Mutating an antibody Fv against the adapter protein ClpS

The chosen site on ClpS, the ATP-dependent Clp protease adapter protein of Alphaproteobacteria, posed a problem of mixed chemistry. Its helices and loops set acids and lysines among hydrophobic side chains, so a binder had to cover nonpolar surface without stranding the neighboring charges. All structures and binding changes described here came from a computational model, and none was measured.

Target sequence: MTKKTKKNPSCYHVILLGDDRTPTDFIAEILVTLFRKKEKEVLRIIADAHTKGEAICGTYSLEIAETKSAEAVEWARRQEFPLQCRMEKA

Starting Fv: VH: EVQLVESGGGLVKPGGSLRLSCAASGFTLSDRFMNWVRQAPGKGLEWVGRISPGGRRPPTDYAAPVKGRFTISRDDSKNTLYLQMNSLKSEDTAVYYCTTLSYEPEPPTPTNYWGQGTLVTVSS VL: QSVLTQPPSVSGAPGQRVTISCTGSSSDISDLDFLYWYQQLPGTAPKLIIYGDDERASGVPDRFSASKSGPSASLAITGLQAEDEADYYCQSLDFRRGGRRVFGTGTKVTVL

The two are predicted to dock like this:
């Protein structure tokens, strides 16, 4: 049973949550590798996560947003970092 | 204040081994990607390899000419980075730098630190 | 086998403008997405002068500037001074290999 309709494909924001223990270098690698961000975007996202507690990493279809969020969190856990992501409908 | 100090360079014969150290102060090595970069006399900069932040077994990555011969490791209790160099060749003769380029959240600018370098000479 | 190509040398008289090009492989335009420039004075470690394609590092005079267009980038030094005589390297990240650092071939700037 499909969860999508052809009429209104929804987009979802992937949101990086700020924390005090995940190194910014690791966050930068995630943003480049998984979210394909350029350096100026990386710097802005890191600053927003620090000052505002969260930052949007990208906007995707549901399936892609779920995959990227899961990959980011899995990668963080392999390195023993507490990084979290959430999603919200755009 | 932040410092990176390399040591352990010297003269070694081909086929020999050498271990370089990079002692860090003013920051925690395990919070950053750390890189080794070398420069042969009169030549350009060449990336050697890196070690990832965190973890008990952080991932490492190496340039093709040194892969399988060089090993990067870190002793977090001493805040010291190492480069173990085995099966040395004359083309490994260079000044070796440890370096990092990290992103700070406030202000949102990179910071870049280099040690002074340590000379490795591989000669018969 | 990524490499960034730079001219081996450029020269200018005091007060003139010089430019240094940096060109990535034509098959991989993303070679230049995180672009840095370093100055290396004789006998010293490299010093970061440009990041973010065109941003000056702290303490770098405004006569240093940079630009990027597609697979190519350029460092410009205006008002050339004797202390600018150094080797200059561009450097990018190779995104497909987890951010491996790729250095340019280097350019010697000579002040006439």
């Amino acid at each position: 049973m499909t969860k999508k309709t052809k009429k209104n494909p929804s987009c979802y924001h992937v949101i990086l949550l700020g924390d005090d223990r995940t190194p910014t270098d690791f966050i930068a690698e995630i943003l480049v590798t998984l979210f394909r961000k350029k350096e100026k975007e990386v710097l802005r996202i890191i600053a927003d996560a620090h000052t505002k507690g969260e930052a949007i990493c990208g906007t995707y279809s549901l399936e892609i947003a779920e995959t990227k969020s899961a990959e980011a969190v899995e990668w963080a856990r392999r390195q023993e970092f507490p990084l979290q992501c959430r999603m919200e409908k755009a | 204040e932040v410092q990176l100090v390399e040591s352990g360079g010297g003269l070694v014969k081909p086929g020999g081994s050498l271990r370089l150290s990079c002692a860090a102060s003013g920051f925690t090595l395990s919070d950053r990607f750390m890189n080794w970069v070398r420069q042969a006399p009169g030549k350009g900069l060449e990336w050697v390899g890196r070690i990832s932040p965190g973890g008990r077994r952080p991932p490492t990555d190496y340039a093709a000419p040194v892969k399988g011969r060089f090993t990067i490791s870190r002793d977090d209790s001493k805040n010291t980075l190492y480069l173990q160099m085995n099966s040395l060749k004359s083309e490994d003769t260079a000044v070796y730098y440890c370096t990092t380029l990290s992103y700070e959240p406030e202000p949102p600018t990179p910071t870049n630190y280099w040690g002074q370098g340590t000379l490795v000479t591989v000669s018969s | 086998q990524s490499v960034l190509t730079q001219p081996p040398s450029v020269s200018g008289a005091p007060g003139q403008r010089v430019t240094i090009s940096c060109t990535g492989s034509s098959s991989d335009i993303s070679d230049l997405d995180f672009l840095y420039w370093y100055q290396q004075l004789p006998g010293t470690a490299p010093k970061l002068i440009i990041y973010g394609d065109d941003e000056r590092a702290s303490g770098v005079p405004d006569r240093f500037s940079a630009s990027k267009s597609g697979p190519s980038a350029s460092l410009a030094i205006t008002g050339l001074q004797a202390e600018d005589e150094a080797d200059y390297y561009c450097q990018s990240l190779d995104f497909r290999r987890g951010g491996r650092r790729v250095f340019g071939t280097g350019t010697k700037v000579t002040v006439l």

The prefixes H: and L: mark the antibody's heavy and light chains, each numbered sequentially, and unprefixed residues belong to ClpS. At the start, the heavy chain lay across Asp25, Glu29 and Leu43, while the light chain met Val32, Lys38, Glu39 and Lys40. Each variant was built on the best design so far and compared with it.

Variant 1. Changing L:phenylalanine 34 to asparagine seemed, in the model, favorable to binding. The ring in CDR-L1 had rested against Val32, Lys38, Glu39 and Val42. Asparagine gave up both valines, kept the charged pair and formed a hydrogen bond to the Glu39 backbone. Elsewhere, H:Tyr103 reached Ile46 and L:Phe95 reached Arg36. A small amide probably suited these polar surroundings better, and the mutation was carried forward.

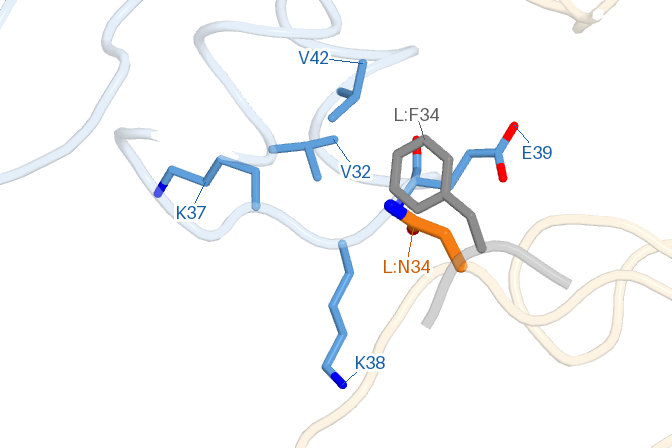
L:phenylalanine 34 to asparagine near Val32, Lys38, Glu39 and Val42, with the old side chain gray, the new one orange and target residues blue. Throughout, dashed lines are the polar contacts of just the one model drawn; the text counts only contacts that most of the models share.

Variant 2. By the model's reckoning, the H:proline 53 to serine variant was a much weaker binder than the best design so far. This CDR-H2 proline had lain against Pro23 and Phe26. Serine instead bonded to the Phe26 backbone, H:Ser52 gained a hydrogen bond to Glu29, and H:Pro59 left Gln79. The new bonds apparently could not replace proline's nonpolar contact or its restraint of the loop.

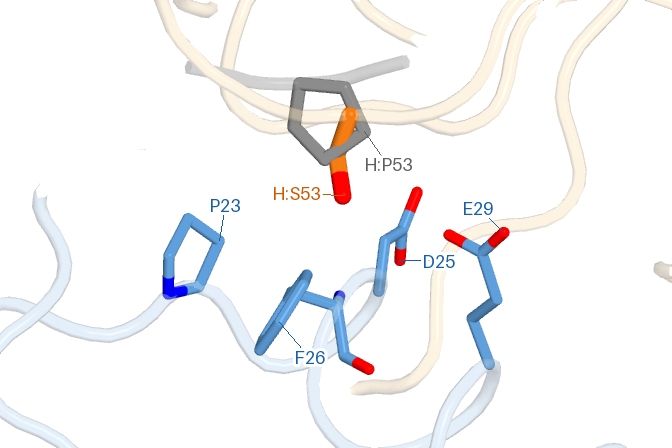
H:proline 53 to serine near Pro23, Asp25, Phe26 and Glu29.

Variant 3. With H:leucine 101 to tryptophan and L:aspartate 31 to tyrosine, the Fv was predicted to bind less tightly. Tryptophan, like leucine, only grazed Asp25, and neither residue at L:31 held a lasting contact. H:Pro53 shifted from Pro23 toward Phe81. The added rings found no new partners, but the contacts did not reveal which mutation was costly.

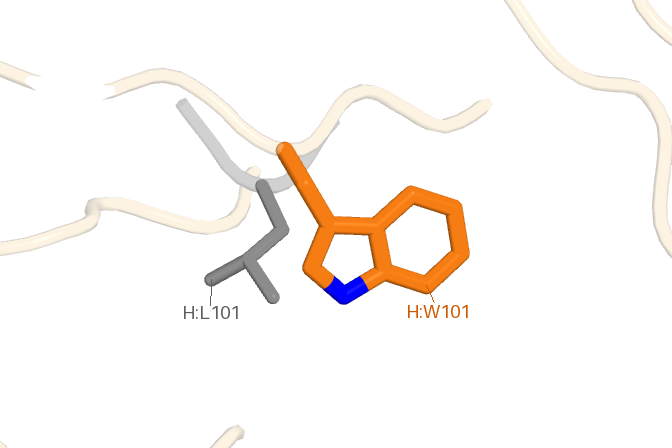
H:leucine 101 to tryptophan, with no target residue near enough to be drawn.

Variant 4. Once the Fv acquired H:proline 58 to leucine, the modelled complex was less stable. Proline had only brushed Gln79, and leucine lost even that, while L:Asn34 parted from Lys38. Such slight direct contact explained little, so the proline may have served mainly to shape CDR-H2.

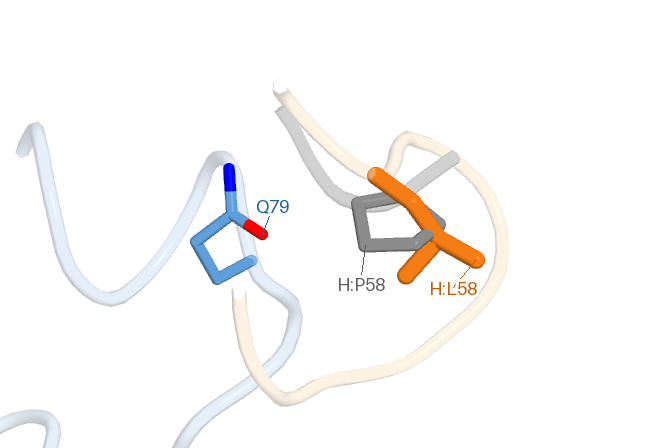
H:proline 58 to leucine near Gln79.

Variant 5. For L:aspartate 33 to serine, the predicted binding outlook was strongly negative. Aspartate had formed a salt bridge from CDR-L1 to Lys38, which the neutral serine scarcely reached. The backbone of L:Asp31 picked up a hydrogen bond to that lysine, but L:Asn34 lost Lys38, L:Phe95 lost Arg36 and H:Pro108 lost Leu43. The charge pair probably helped to seat the surrounding loops.

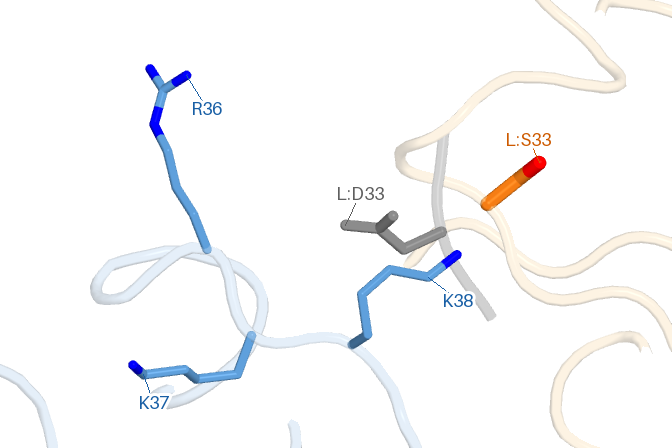
L:aspartate 33 to serine near Arg36, Lys37 and Lys38.

Variant 6. Together, H:proline 53 to alanine, H:glycine 54 to asparagine and H:glutamate 106 to aspartate seemed highly unfavorable to predicted binding. The original residues had met Pro23 and Phe26, skimmed Phe81, and lain against His50 and Thr51, respectively. The model could not place the variant reliably, leaving its contacts unknown. Losing the proline was a plausible cause after variant 2, although the other mutations could have contributed.

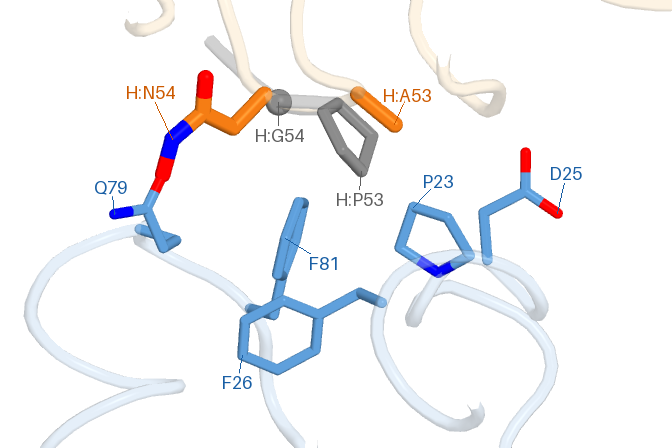
H:proline 53 to alanine and H:glycine 54 to asparagine near Pro23, Phe26, Gln79 and Phe81.

Variant 7. The model judged the variant with H:tyrosine 103 to glutamine and L:aspartate 53 to glutamate a far weaker binder. The CDR-H3 tyrosine had contacted Ala28, Glu39, Leu43 and Ile46, with hydrogen bonds to Glu39 and, through its backbone, to Thr24 and Asp25. The aspartate had merely approached Lys38. No dependable arrangement emerged, and suspicion fell on the tyrosine change without isolating it.

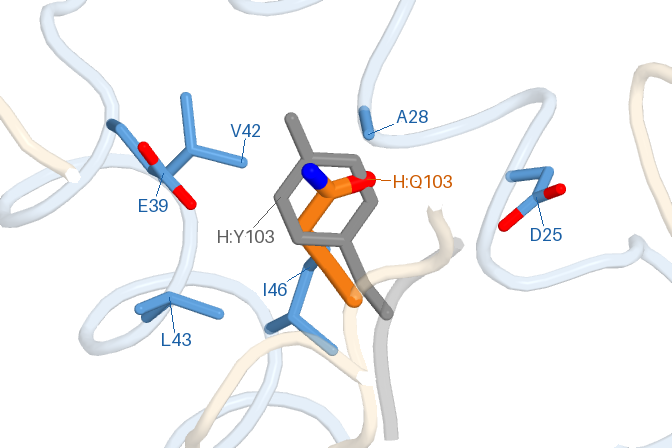
H:tyrosine 103 to glutamine near Asp25, Ala28, Glu39, Leu43 and Ile46.

Variant 8. With H:proline 59 to isoleucine and L:asparagine 34 to lysine, the Fv was expected to bind far less tightly. Proline had touched Gln79, and asparagine had engaged Lys38 and Glu39. The variant's position on the target was uncertain. A long, positive side chain beside Lys38 might have been crowded or repelled, but the two mutations could not be separated.

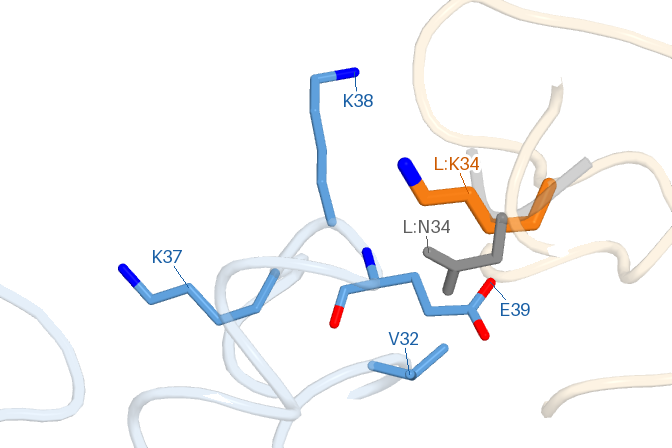
L:asparagine 34 to lysine near Val32, Lys37, Lys38 and Glu39.

Variant 9. Given L:aspartate 33 to valine, the computed complex was much less stable. The salt bridge to Lys38 disappeared, and valine found no regular partner. L:Leu32 gained Arg36 and L:Phe95 gained Glu29, but the same neighboring contacts were lost as in variant 5. Polar and nonpolar replacements had now fared alike, pointing to the negative charge as the useful feature.

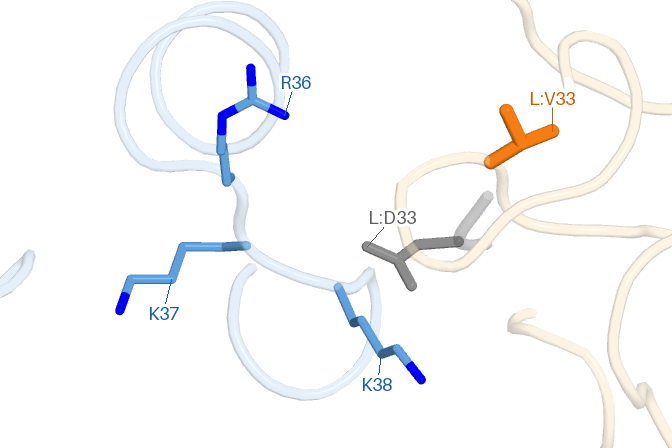
L:aspartate 33 to valine near Arg36, Lys37 and Lys38.

Variant 10. For H:proline 108 to tyrosine, the modelled outlook for binding was sharply negative. The CDR-H3 proline had fitted against Leu43 and Ala47. Tyrosine kept Ala47 but exchanged Leu43 for His50, while H:Tyr103 lost Ile46 and H:Pro53 lost Pro23. The larger ring probably disturbed the loop's close fit against this helix.

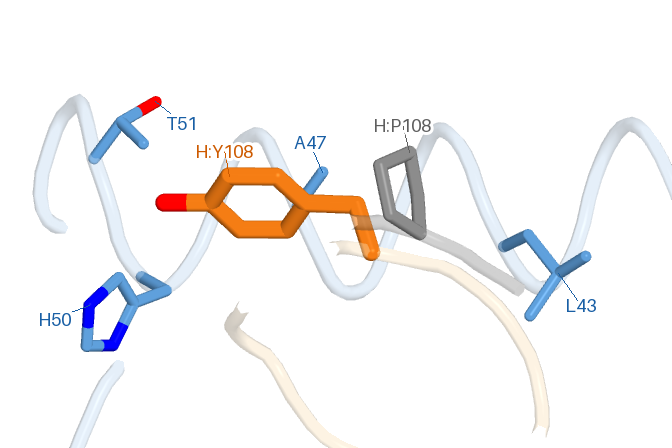
H:proline 108 to tyrosine near Leu43, Ala47, His50 and Thr51.

Variant 11. The combination of H:serine 102 to arginine, L:glycine 52 to asparagine and L:phenylalanine 95 to isoleucine seemed, by prediction, very unfavorable to binding. Serine had been just within reach of Asp25, and glycine of Glu39 and Lys40, while phenylalanine had covered Val32 and Arg36. No trustworthy complex resulted. Enlarging two small residues may have crowded the interface, though no single mutation could be blamed.

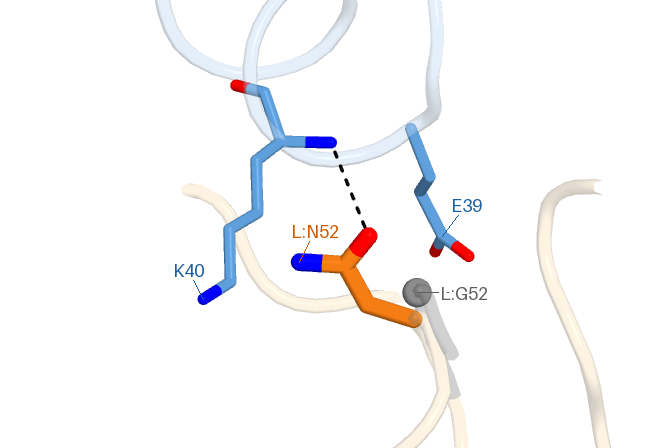
L:glycine 52 to asparagine near Glu39 and Lys40.

Variant 12. By the model's estimate, H:tyrosine 103 to glutamine alone gave a much weaker binder. Its placement was again unresolved, so this mutation sufficed to account for variant 7. Glutamine could offer hydrogen bonds, but presumably could not replace a ring that spanned Ala28, Leu43 and Ile46 while presenting a hydroxyl to Glu39.

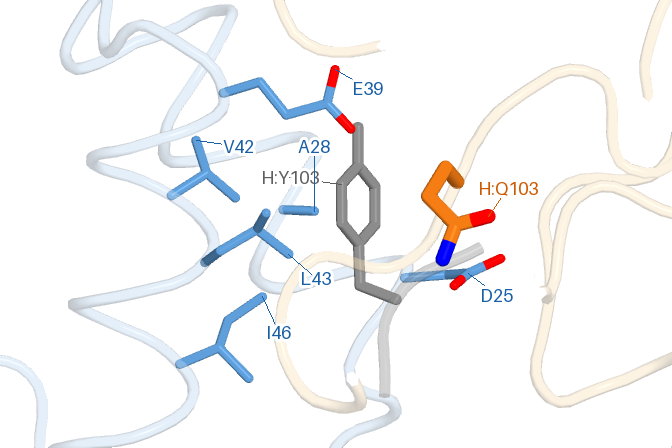
H:tyrosine 103 to glutamine, laid onto the earlier design's pose near Ala28, Glu39, Leu43 and Ile46.

Variant 13. With H:arginine 32 to histidine and L:phenylalanine 95 to leucine, the Fv appeared in the model to bind more tightly. Arginine in CDR-H1 had hardly met Asp25, whereas histidine lay against it and formed a hydrogen bond. Leucine in CDR-L3 kept Arg36 but released Val32, and H:Tyr103 traded Ile46 for closer contact with Thr24. The new bond offered a plausible explanation, although neither mutation was tested alone. Both were carried forward.

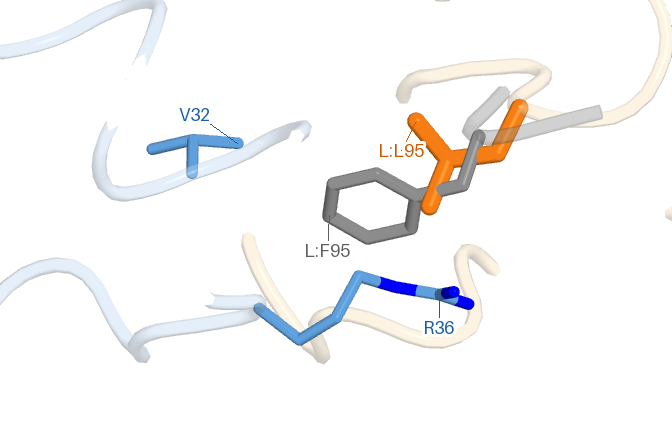
L:phenylalanine 95 to leucine near Val32 and Arg36.

Variant 14. After H:glycine 55 to arginine, H:leucine 101 to tyrosine and H:threonine 109 to serine, the complex was predicted to be more stable. Leucine had skirted Asp25 and Glu39, while tyrosine rested against Glu39 and hydrogen-bonded to it, which the tryptophan of variant 3 had not done. H:55 remained without a settled contact, and H:109 still grazed Leu43. Nearby, H:Ser102 bonded to Asp25, H:Arg56 reached Glu80 and H:Pro53 met Phe26, although H:Tyr103 loosened its hold on Thr24 and Asp25. The hydroxyl may have helped, but the gain belonged to the whole set, which was carried forward.

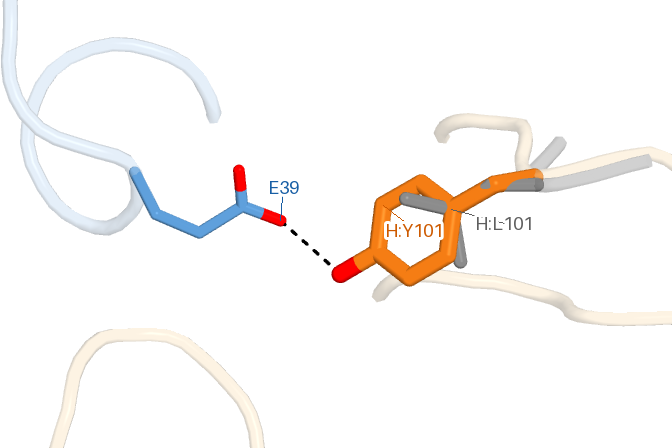
H:leucine 101 to tyrosine near Glu39.

Variant 15. For L:aspartate 33 to serine in this newer background, the predicted binding outlook was negative. The salt bridge to Lys38 was again lost, and serine stayed clear of the target. Backbone hydrogen bonds from L:Asp31 to Lys38 and from H:Arg56 to Gln79 evidently did not compensate. The penalty was smaller than in variant 5, perhaps because the neighboring contacts survived.

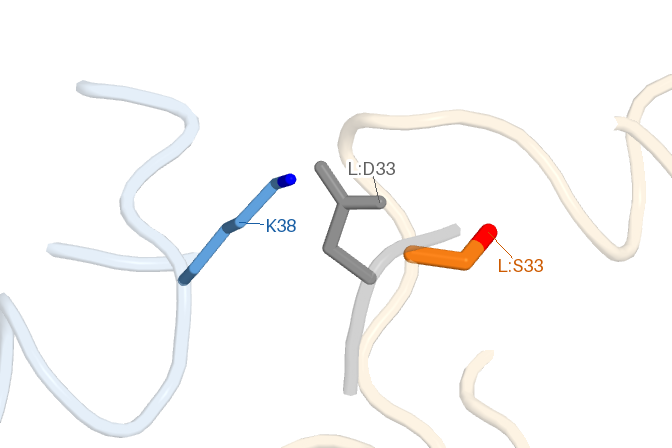
L:aspartate 33 to serine near Lys38.

Variant 16. Changing H:proline 59 to leucine seemed inconsequential for predicted binding, and the best design so far was unchanged. Both side chains made only glancing contact with Gln79. Tolerance at this edge of CDR-H2 hinted that the lysine had been the trouble in variant 8, though the replacement and the background differed.

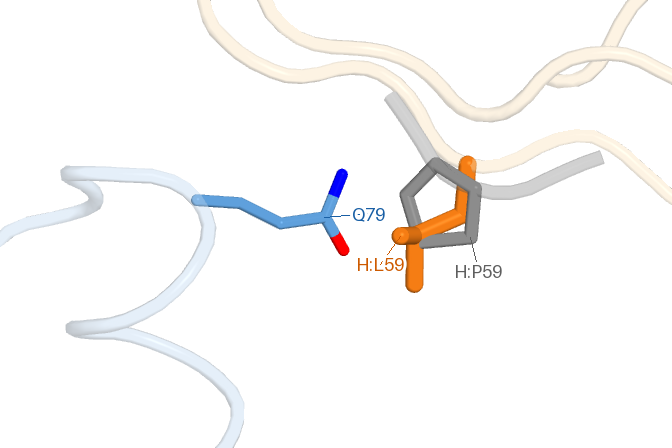
H:proline 59 to leucine near Gln79.

Variant 17. The model rated the variant with H:glycine 54 to leucine, H:glutamate 104 to leucine and H:glutamate 106 to glutamine a far weaker binder. Glycine had lightly touched Gln79 and Phe81, whereas leucine pressed against both and Phe26. H:104 stayed out of contact, and H:106 exchanged its hydrogen bond to His50 for contact with Thr51. H:His32 also lost its bond to Asp25, and H:Pro53 lost Phe26. Added bulk or the removal of two acids might have been responsible.

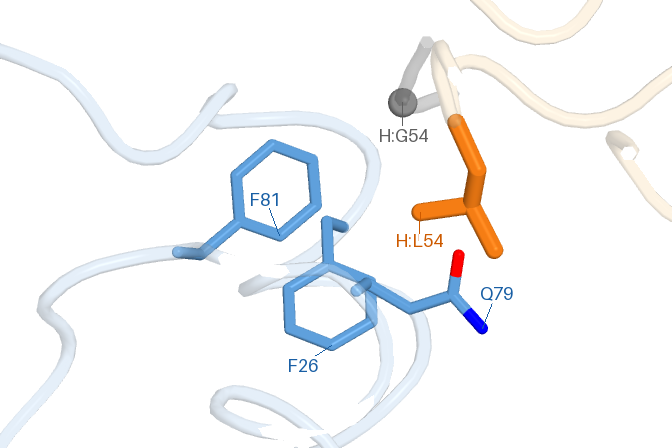
H:glycine 54 to leucine near Phe26, Gln79 and Phe81.

Variant 18. With H:aspartate 31 to asparagine, the Fv was predicted to bind about as tightly as before, and the mutation was not kept. Both residues lay against Pro23 from CDR-H1. That contact involved no charge pair, which probably explained why an amide could stand in for the acid.

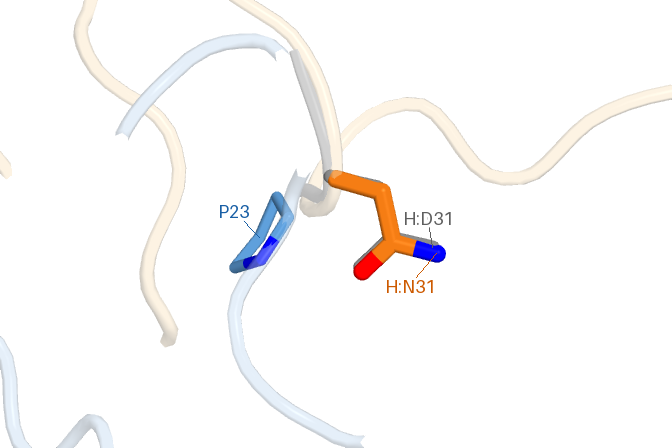
H:aspartate 31 to asparagine near Pro23.

The best design overall was variant 14, which had a confidently modelled interface and was predicted to bind far better than the starting Fv. Its new residues were H:His32, H:Arg55, H:Tyr101, H:Ser109, L:Asn34 and L:Leu95.

Final Fv: VH: EVQLVESGGGLVKPGGSLRLSCAASGFTLSDHFMNWVRQAPGKGLEWVGRISPGRRRPPTDYAAPVKGRFTISRDDSKNTLYLQMNSLKSEDTAVYYCTTYSYEPEPPSPTNYWGQGTLVTVSS VL: QSVLTQPPSVSGAPGQRVTISCTGSSSDISDLDNLYWYQQLPGTAPKLIIYGDDERASGVPDRFSASKSGPSASLAITGLQAEDEADYYCQSLDLRRGGRRVFGTGTKVTVL

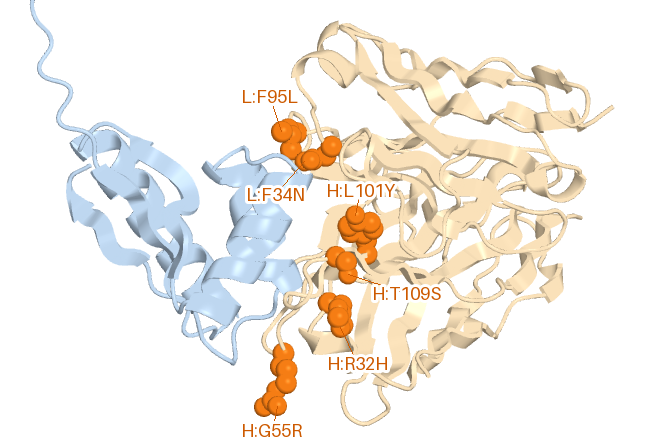
The whole final complex, with ClpS pale blue, the Fv pale orange and the side chains that differ from the start as orange spheres.

The predictions favored a binder that covered the nonpolar patch and supplied partners for the charges around it. Single mutations gave the clearest evidence. H:103 called for a tyrosine spanning Ala28, Val42, Leu43 and Ile46 and bonding to Glu39. L:33 called for an acid facing Lys38, and L:34 for a small amide at the Glu39 backbone. Prolines were preferred at H:53 against Phe26, at H:108 against Leu43 and Ala47, and at H:58, perhaps for loop shape.

Hydrogen bonds from H:His32 to Asp25 and from H:Tyr101 to Glu39 were favored only as parts of combinations. Salt bridges from H:Arg50 to Glu29, H:Arg56 to Glu80, and L:Asp54 and L:Glu55 to Lys40 completed the modelled interface but were never tested directly. H:31 and H:59 each tolerated a modest change. The predictions argued against neutralizing L:33, removing the ring at H:103 or replacing the preferred prolines, and, less certainly, against placing lysine at L:34 or enlarging the glycines at H:54 and L:52.